Substitutions in a nanobody against a Devosia DUF6894 protein

The target was a DUF6894 domain-containing protein from Devosia.

Target sequence: MPTYYFNVRQVNGTTTNETYAAEFADDEAARQEAGVAIAEMGRDTASLVGAMEFEVVVTTMNGHEIARRWARFVADDYR

Starting nanobody, numbered sequentially along the chain: QVQLVESGGGLVQAGGSLKVSCAASGRAVSDLIVAWFRQAPGKEREFVSGIGRLGFRQYADSVKGRFTISRDNTKNTVSLQMDSLKPEDTAVYYCAATLSRSIDFAKLGDYDYWGQGTQVTVSS

Predicted complex (target, then binder):
């Protein structure tokens, strides 16, 4: 099974970046995983106030970018 | 200086559910990439699930849809909820962690800290 690289970023005043390797059957499976991952990360922010932005970029072993997913979550409380 | 202690293992009937937890000390769990591995008798230790600092989750194909990894920063734990258990899920479950910013989730050598394991037994 081919290896794919997931570059995961969070921007909330300070940018944090992590890279993960994982194996998937093909490019489509890796693209779908990026979509699932960003949704799960967004659910983790449900109780936070403010803005968060997440991005997941998927590349092949050859460095070819095959997917990019991003989401911005904003929660504002008012008096 | 990170210590990991697993708990929650036990005996359960096939089709049942069990939750195992990994308590971290020495470092906040939010600073760690944490994974669960398992080892059945006579088999190699294999990746089950992992969670990155940013909440990026990964699951082995054999457990997708049945297992859910979560992190509780207040209790400083990472947990694995295991549903629809099968006899082939019988194993010692190990918690592993690293402070690295880049890993292959399934690679044993990428993890610096290991717990002692907790036994999960699924009877038919």
């Amino acid at each position: 099974m081919p290896t794919y690289y997931f570059n995961v970023r969070q921007v909330n005043g300070t940018t944090t970046n992590e890279t993960y390797a994982a194996e998937f059957a093909d490019d489509e499976a890796a693209r779908q995983e990026a979509g699932v991952a960003i949704a799960e990360m967004g659910r983790d922010t449900a109780s936070l106030v403010g803005a968060m932005e997440f991005e997941v970029v998927v590349t092949t072993m050859n460095g070819h970018e095959i997917a990019r997913r991003w989401a911005r979550f904003v929660a504002d409380d008012y008096r | 200086q990170v210590q990991l202690v697993e708990s929650g293992g036990g005996l359960v009937q096939a089709g049942g559910s069990l939750k195992v937890s990994c308590a971290a000390s020495g470092r906040a769990v939010s600073d760690l990439i944490v994974a669960w591995f398992r080892q059945a008798p006579g088999k190699e230790r294999e990746f089950v699930s992992g969670i990155g600092r940013l909440g990026f989750r990964q699951y082995a194909d054999s457990v997708k849809g049945r297992f859910t990894i979560s992190r509780d920063n207040t209790k400083n734990t990472v947990s694995l909820q295991m549903d629809s258990l099968k006899p082939e899920d019988t194993a010692v479950y190990y918690c592993a962690a690293t402070l690295s910013r880049s890993i292959d989730f399934a690679k044993l050598g990428d993890y610096d800290y290991w717990g002692q394991g907790t036994q999960v037994t699924v009877s038919s």

Nothing was measured in a laboratory: every structure and outcome was a computed prediction.

The first mutant combined L to A at position 54, in CDR2, with I to V at position 103, in CDR3. L54 had rested against target residues V8, R9, Q10 and T16, while I103 touched target Y20 and made backbone hydrogen bonds with T19 and A21. Predicted binding improved, and the mutant became the current lead. A54 retained only the Q10 contact, and V103 kept those of its predecessor. Smaller side chains may have eased crowding, but neither substitution could be credited alone.

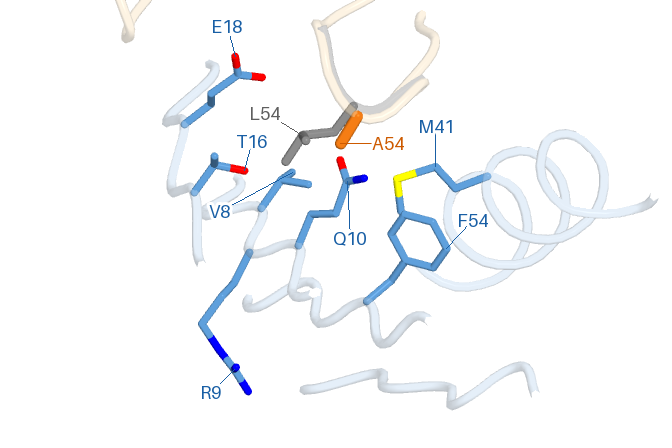
L to A at position 54, with the old side chain gray, the new one orange and target residues, including V8, R9, Q10 and T16, blue. Here and below, any dashes link polar atoms that lie close in one sampled model; the description keeps to bonds found in a majority of the models.

F to A at position 56 altered a CDR2 residue lying among target F6, V8, Y20, A37 and M41. This made for a far worse predicted binder. Alanine reached only V8 and Y20, and despite new contacts elsewhere, binder I33 and V103 lost touch with Y20. The ring probably filled a hydrophobic pocket between the target's strands and helix.

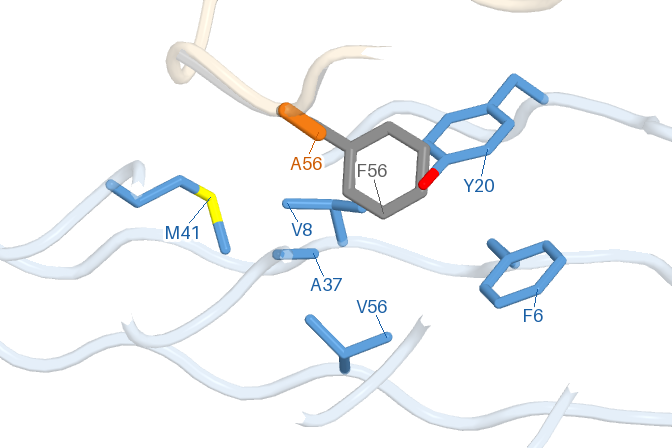
F to A at position 56, with target F6, V8, Y20, A37, M41 and V56.

S to I at position 102 was paired with V to P at position 103. S102 had leaned on target T19, beside the backbone bonds of V103. The mutant was expected to bind much less tightly than the current lead. Both new residues only grazed the target, and backbone bonds vanished at binder positions 101, 103 and 105. Proline lacks an amide hydrogen and plausibly broke this strand-like pairing, although its effect was not isolated.

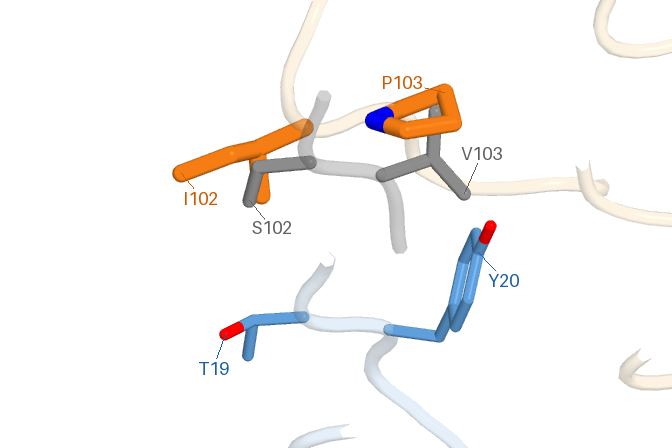
S to I at position 102 and V to P at position 103, with target T19 and Y20.

R to K at position 57 came with V to A at position 103. R57, in CDR2, had lain against target E40 and formed a salt bridge with D44, while V103 touched Y20. Together the substitutions loosened modelled binding. Lysine kept the salt bridge but approached the like charge of target R43, and alanine kept the backbone bonds but lost Y20. Either change could have outweighed the contacts gained elsewhere in CDR2.

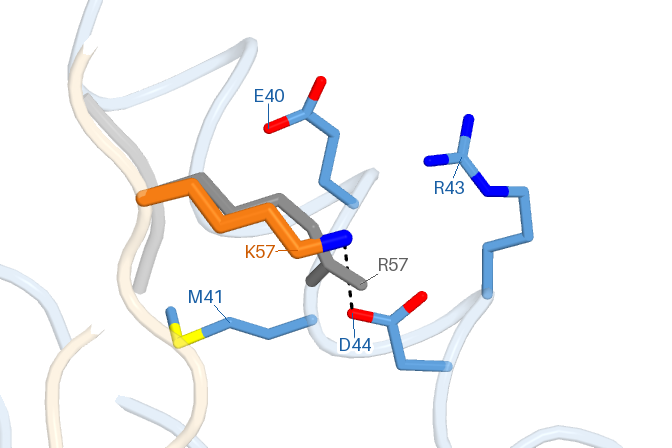
R to K at position 57, with target E40, M41, R43 and D44.

I to L at position 33 changed a CDR1 residue that touched target Y20. Recognition was predicted to continue essentially unaltered, and isoleucine stayed. Leucine also met Y20, although binder V103 no longer did, suggesting that either isomer could serve.

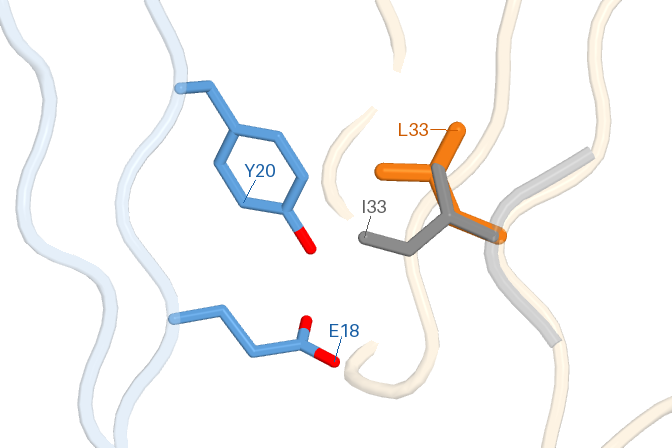
I to L at position 33, with target E18 and Y20.

Q to H at position 58 replaced a CDR2 glutamine that only brushed target A22, F24 and E33. This rendered the modelled binder stickier, and the mutant became the current lead. Histidine settled against A22 and F24 and hydrogen-bonded to E33. Its flat, polar ring apparently suited a site with nonpolar surface beside a carboxylate.

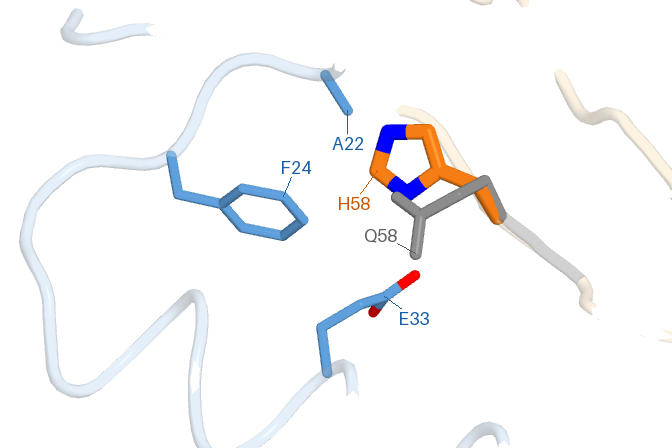
Q to H at position 58, with target A22, F24 and E33.

G to S at position 52, in CDR2, was combined with R to K at position 57. G52 had scarcely met target E18 and Y20, whereas R57 engaged E40 and D44. Relative to the current lead, predicted binding deteriorated sharply. Serine hydrogen-bonded to Y20, and lysine again sat near target R43. Binder R53 lost its backbone bond to E18, A54 left Q10, and F56 left target V56. The loop may have shifted, through either substitution or both.

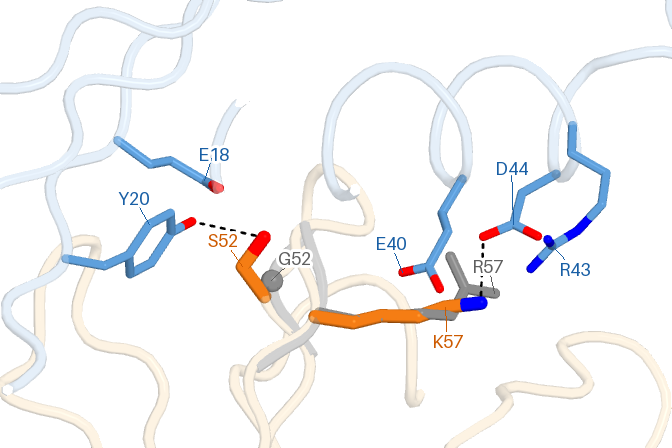
G to S at position 52 and R to K at position 57, with target E18, Y20, E40, R43 and D44.

V to W at position 103 enlarged the residue that touched target Y20 and paired with T19 and A21. The prediction was for a much worse binder. Tryptophan kept only the bond to A21, binder R101 and S102 lost their hold on T19, and H58 lost its bond to E33. The indole was probably too bulky to let the backbones lie together.

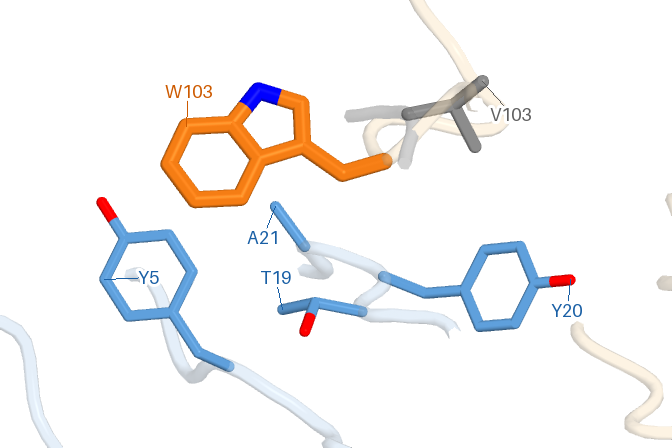
V to W at position 103, with target Y5, T19, Y20 and A21.

R to L at position 101 accompanied V to M at position 103. Both original CDR3 residues bonded to the backbone of target T19, and V103 also engaged Y20 and A21. This mutant was expected to bind far less tightly. The new residues preserved those interactions, and only the contact of binder S102 with T19 disappeared, which hardly explained so large a decline.

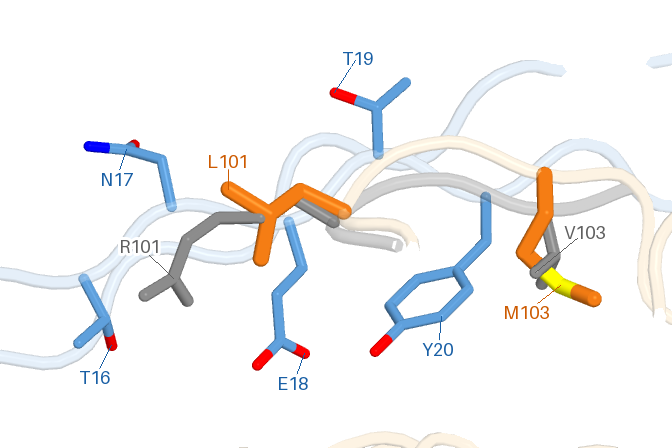
R to L at position 101 and V to M at position 103, with target T16 through Y20.

F to W at position 105 changed a CDR3 residue that lay on target Y20 and bonded to the backbone of A21. The substitution tightened predicted binding and was carried into the current lead. Tryptophan had the same partners, so the contacts did not explain the gain, though its broader ring may have covered Y20 more fully.

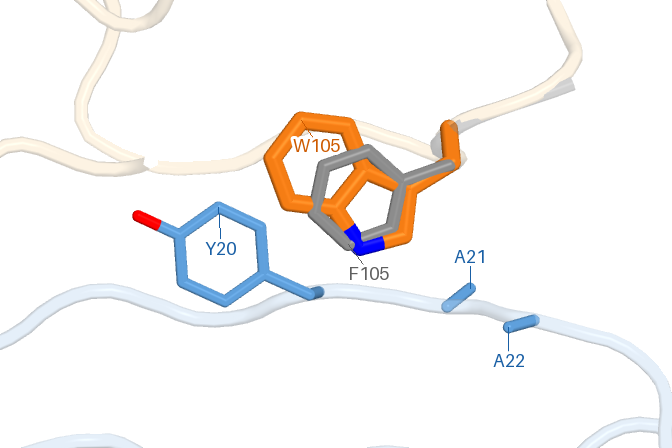
F to W at position 105, with target Y20, A21 and A22.

S to E at position 102 placed a charge where serine had touched target T19. Computed recognition remained about the same, and serine was retained. Glutamate made only glancing contact with T19, suggesting that this side-chain contact mattered little.

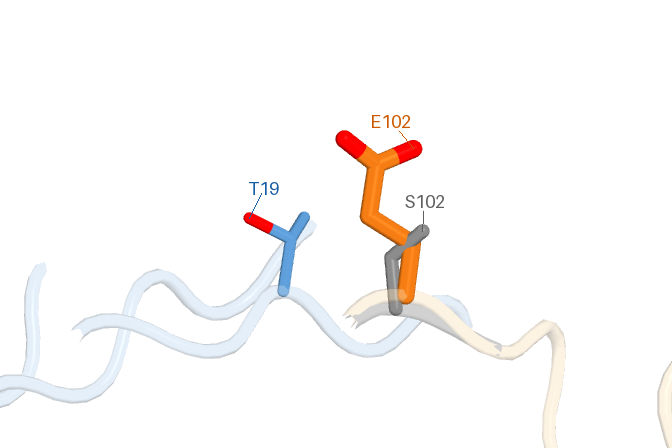
S to E at position 102, with target T19.

G to S at position 52 was then made alone, where glycine skirted target E18 and Y20. It left the modelled binder less sticky than the current lead. Serine touched Y20 and hydrogen-bonded to E18, but binder R53 again lost its backbone bond to E18. That loss in both serine mutants suggested that glycine allowed the loop to approach the target closely.

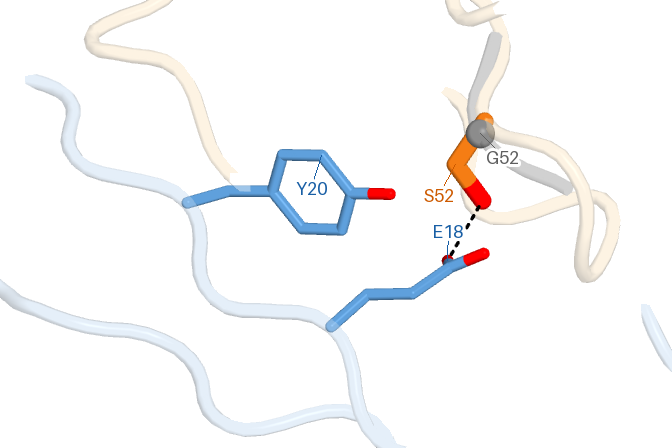
G to S at position 52, with target E18 and Y20.

S to F at position 102 put a ring in place of the serine beside target T19. Predicted binding persisted largely unchanged, and the current lead stood. Phenylalanine reached target Y5, T19 and A21, so a wider set of contacts brought no evident benefit at this apparently tolerant position.

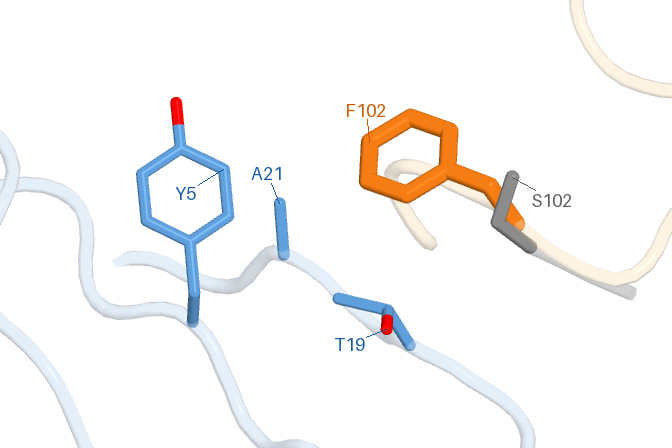
S to F at position 102, with target Y5, T19 and A21.

R to L at position 101, now alone, replaced the arginine whose backbone bonded to target T19. It made for a roughly equivalent predicted binder and was not adopted. Leucine kept the bond, as suited a main-chain interaction. This pointed to M103 as the likelier liability in the earlier pair, although the current lead had since acquired W105.

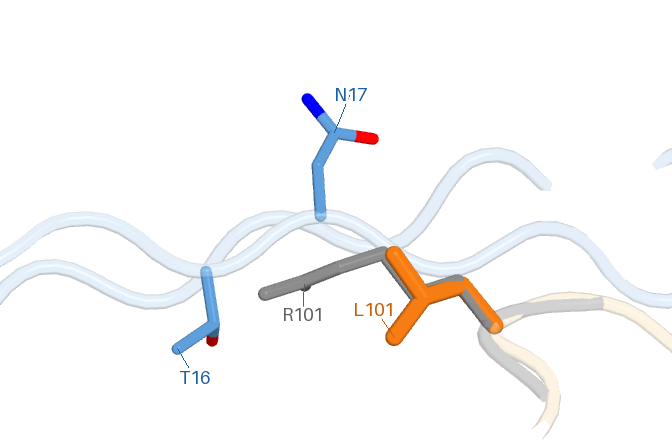
R to L at position 101, with target T16 and N17.

W to R at position 105 replaced the aromatic residue that covered target Y20 and paired with A21. The binder was expected to hold far less tightly. It could not be placed reliably on the target, so its new contacts were unknown. A flexible, charged side chain presumably could not stand in for a ring here.

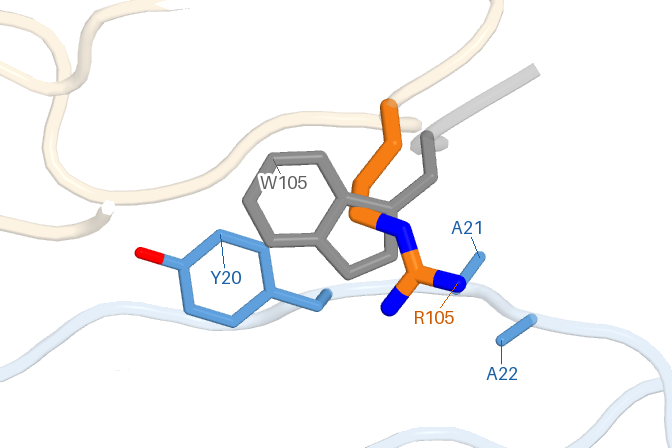
W to R at position 105, with target Y20, A21 and A22.

Y to F at position 59 removed the hydroxyl from a CDR2 residue in marginal contact with target E40. The substitution roughly preserved predicted binding and was not kept. Phenylalanine had no consistent target partner, suggesting a peripheral position.

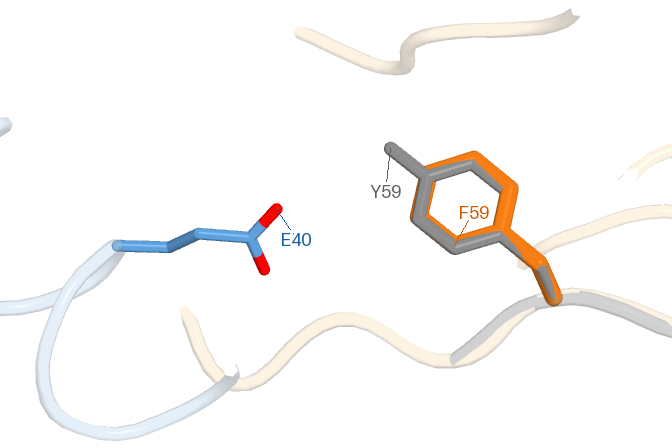
Y to F at position 59, with target E40.

The best design overall carried A54, H58, V103 and W105. It was predicted to bind far better than the starting nanobody, with a confidently modelled interface.

Final sequence: QVQLVESGGGLVQAGGSLKVSCAASGRAVSDLIVAWFRQAPGKEREFVSGIGRAGFRHYADSVKGRFTISRDNTKNTVSLQMDSLKPEDTAVYYCAATLSRSVDWAKLGDYDYWGQGTQVTVSS

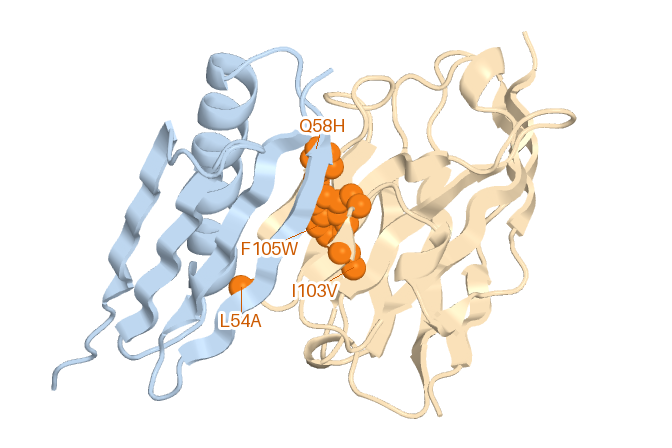
The final complex, with the target pale blue, the binder pale orange and side chains that differ from the start as orange spheres.

The predictions favored a binder whose CDR3 backbone, at positions 101, 103 and 105, paired with target T19 and A21. That pairing was best accompanied by a compact valine at 103 and an aromatic residue, preferably tryptophan, at 105, which joined an aliphatic residue at 33 around target Y20. In CDR2, they favored phenylalanine at 56 for the hydrophobic pocket, histidine at 58 for target A22, F24 and E33, and glycine at 52. The best design also had alanine at 54 and arginines at 53 and 57, salt-bridged to target E18 and D44 respectively, although none of these was tested alone.

Binder positions 59, 101 and 102 tolerated the single substitutions tried. The predictions argued against removing the rings at 56 or 105, or placing serine at 52 or tryptophan at 103. On the less direct evidence of paired substitutions, they also disfavored proline, methionine or alanine at 103 and lysine at 57.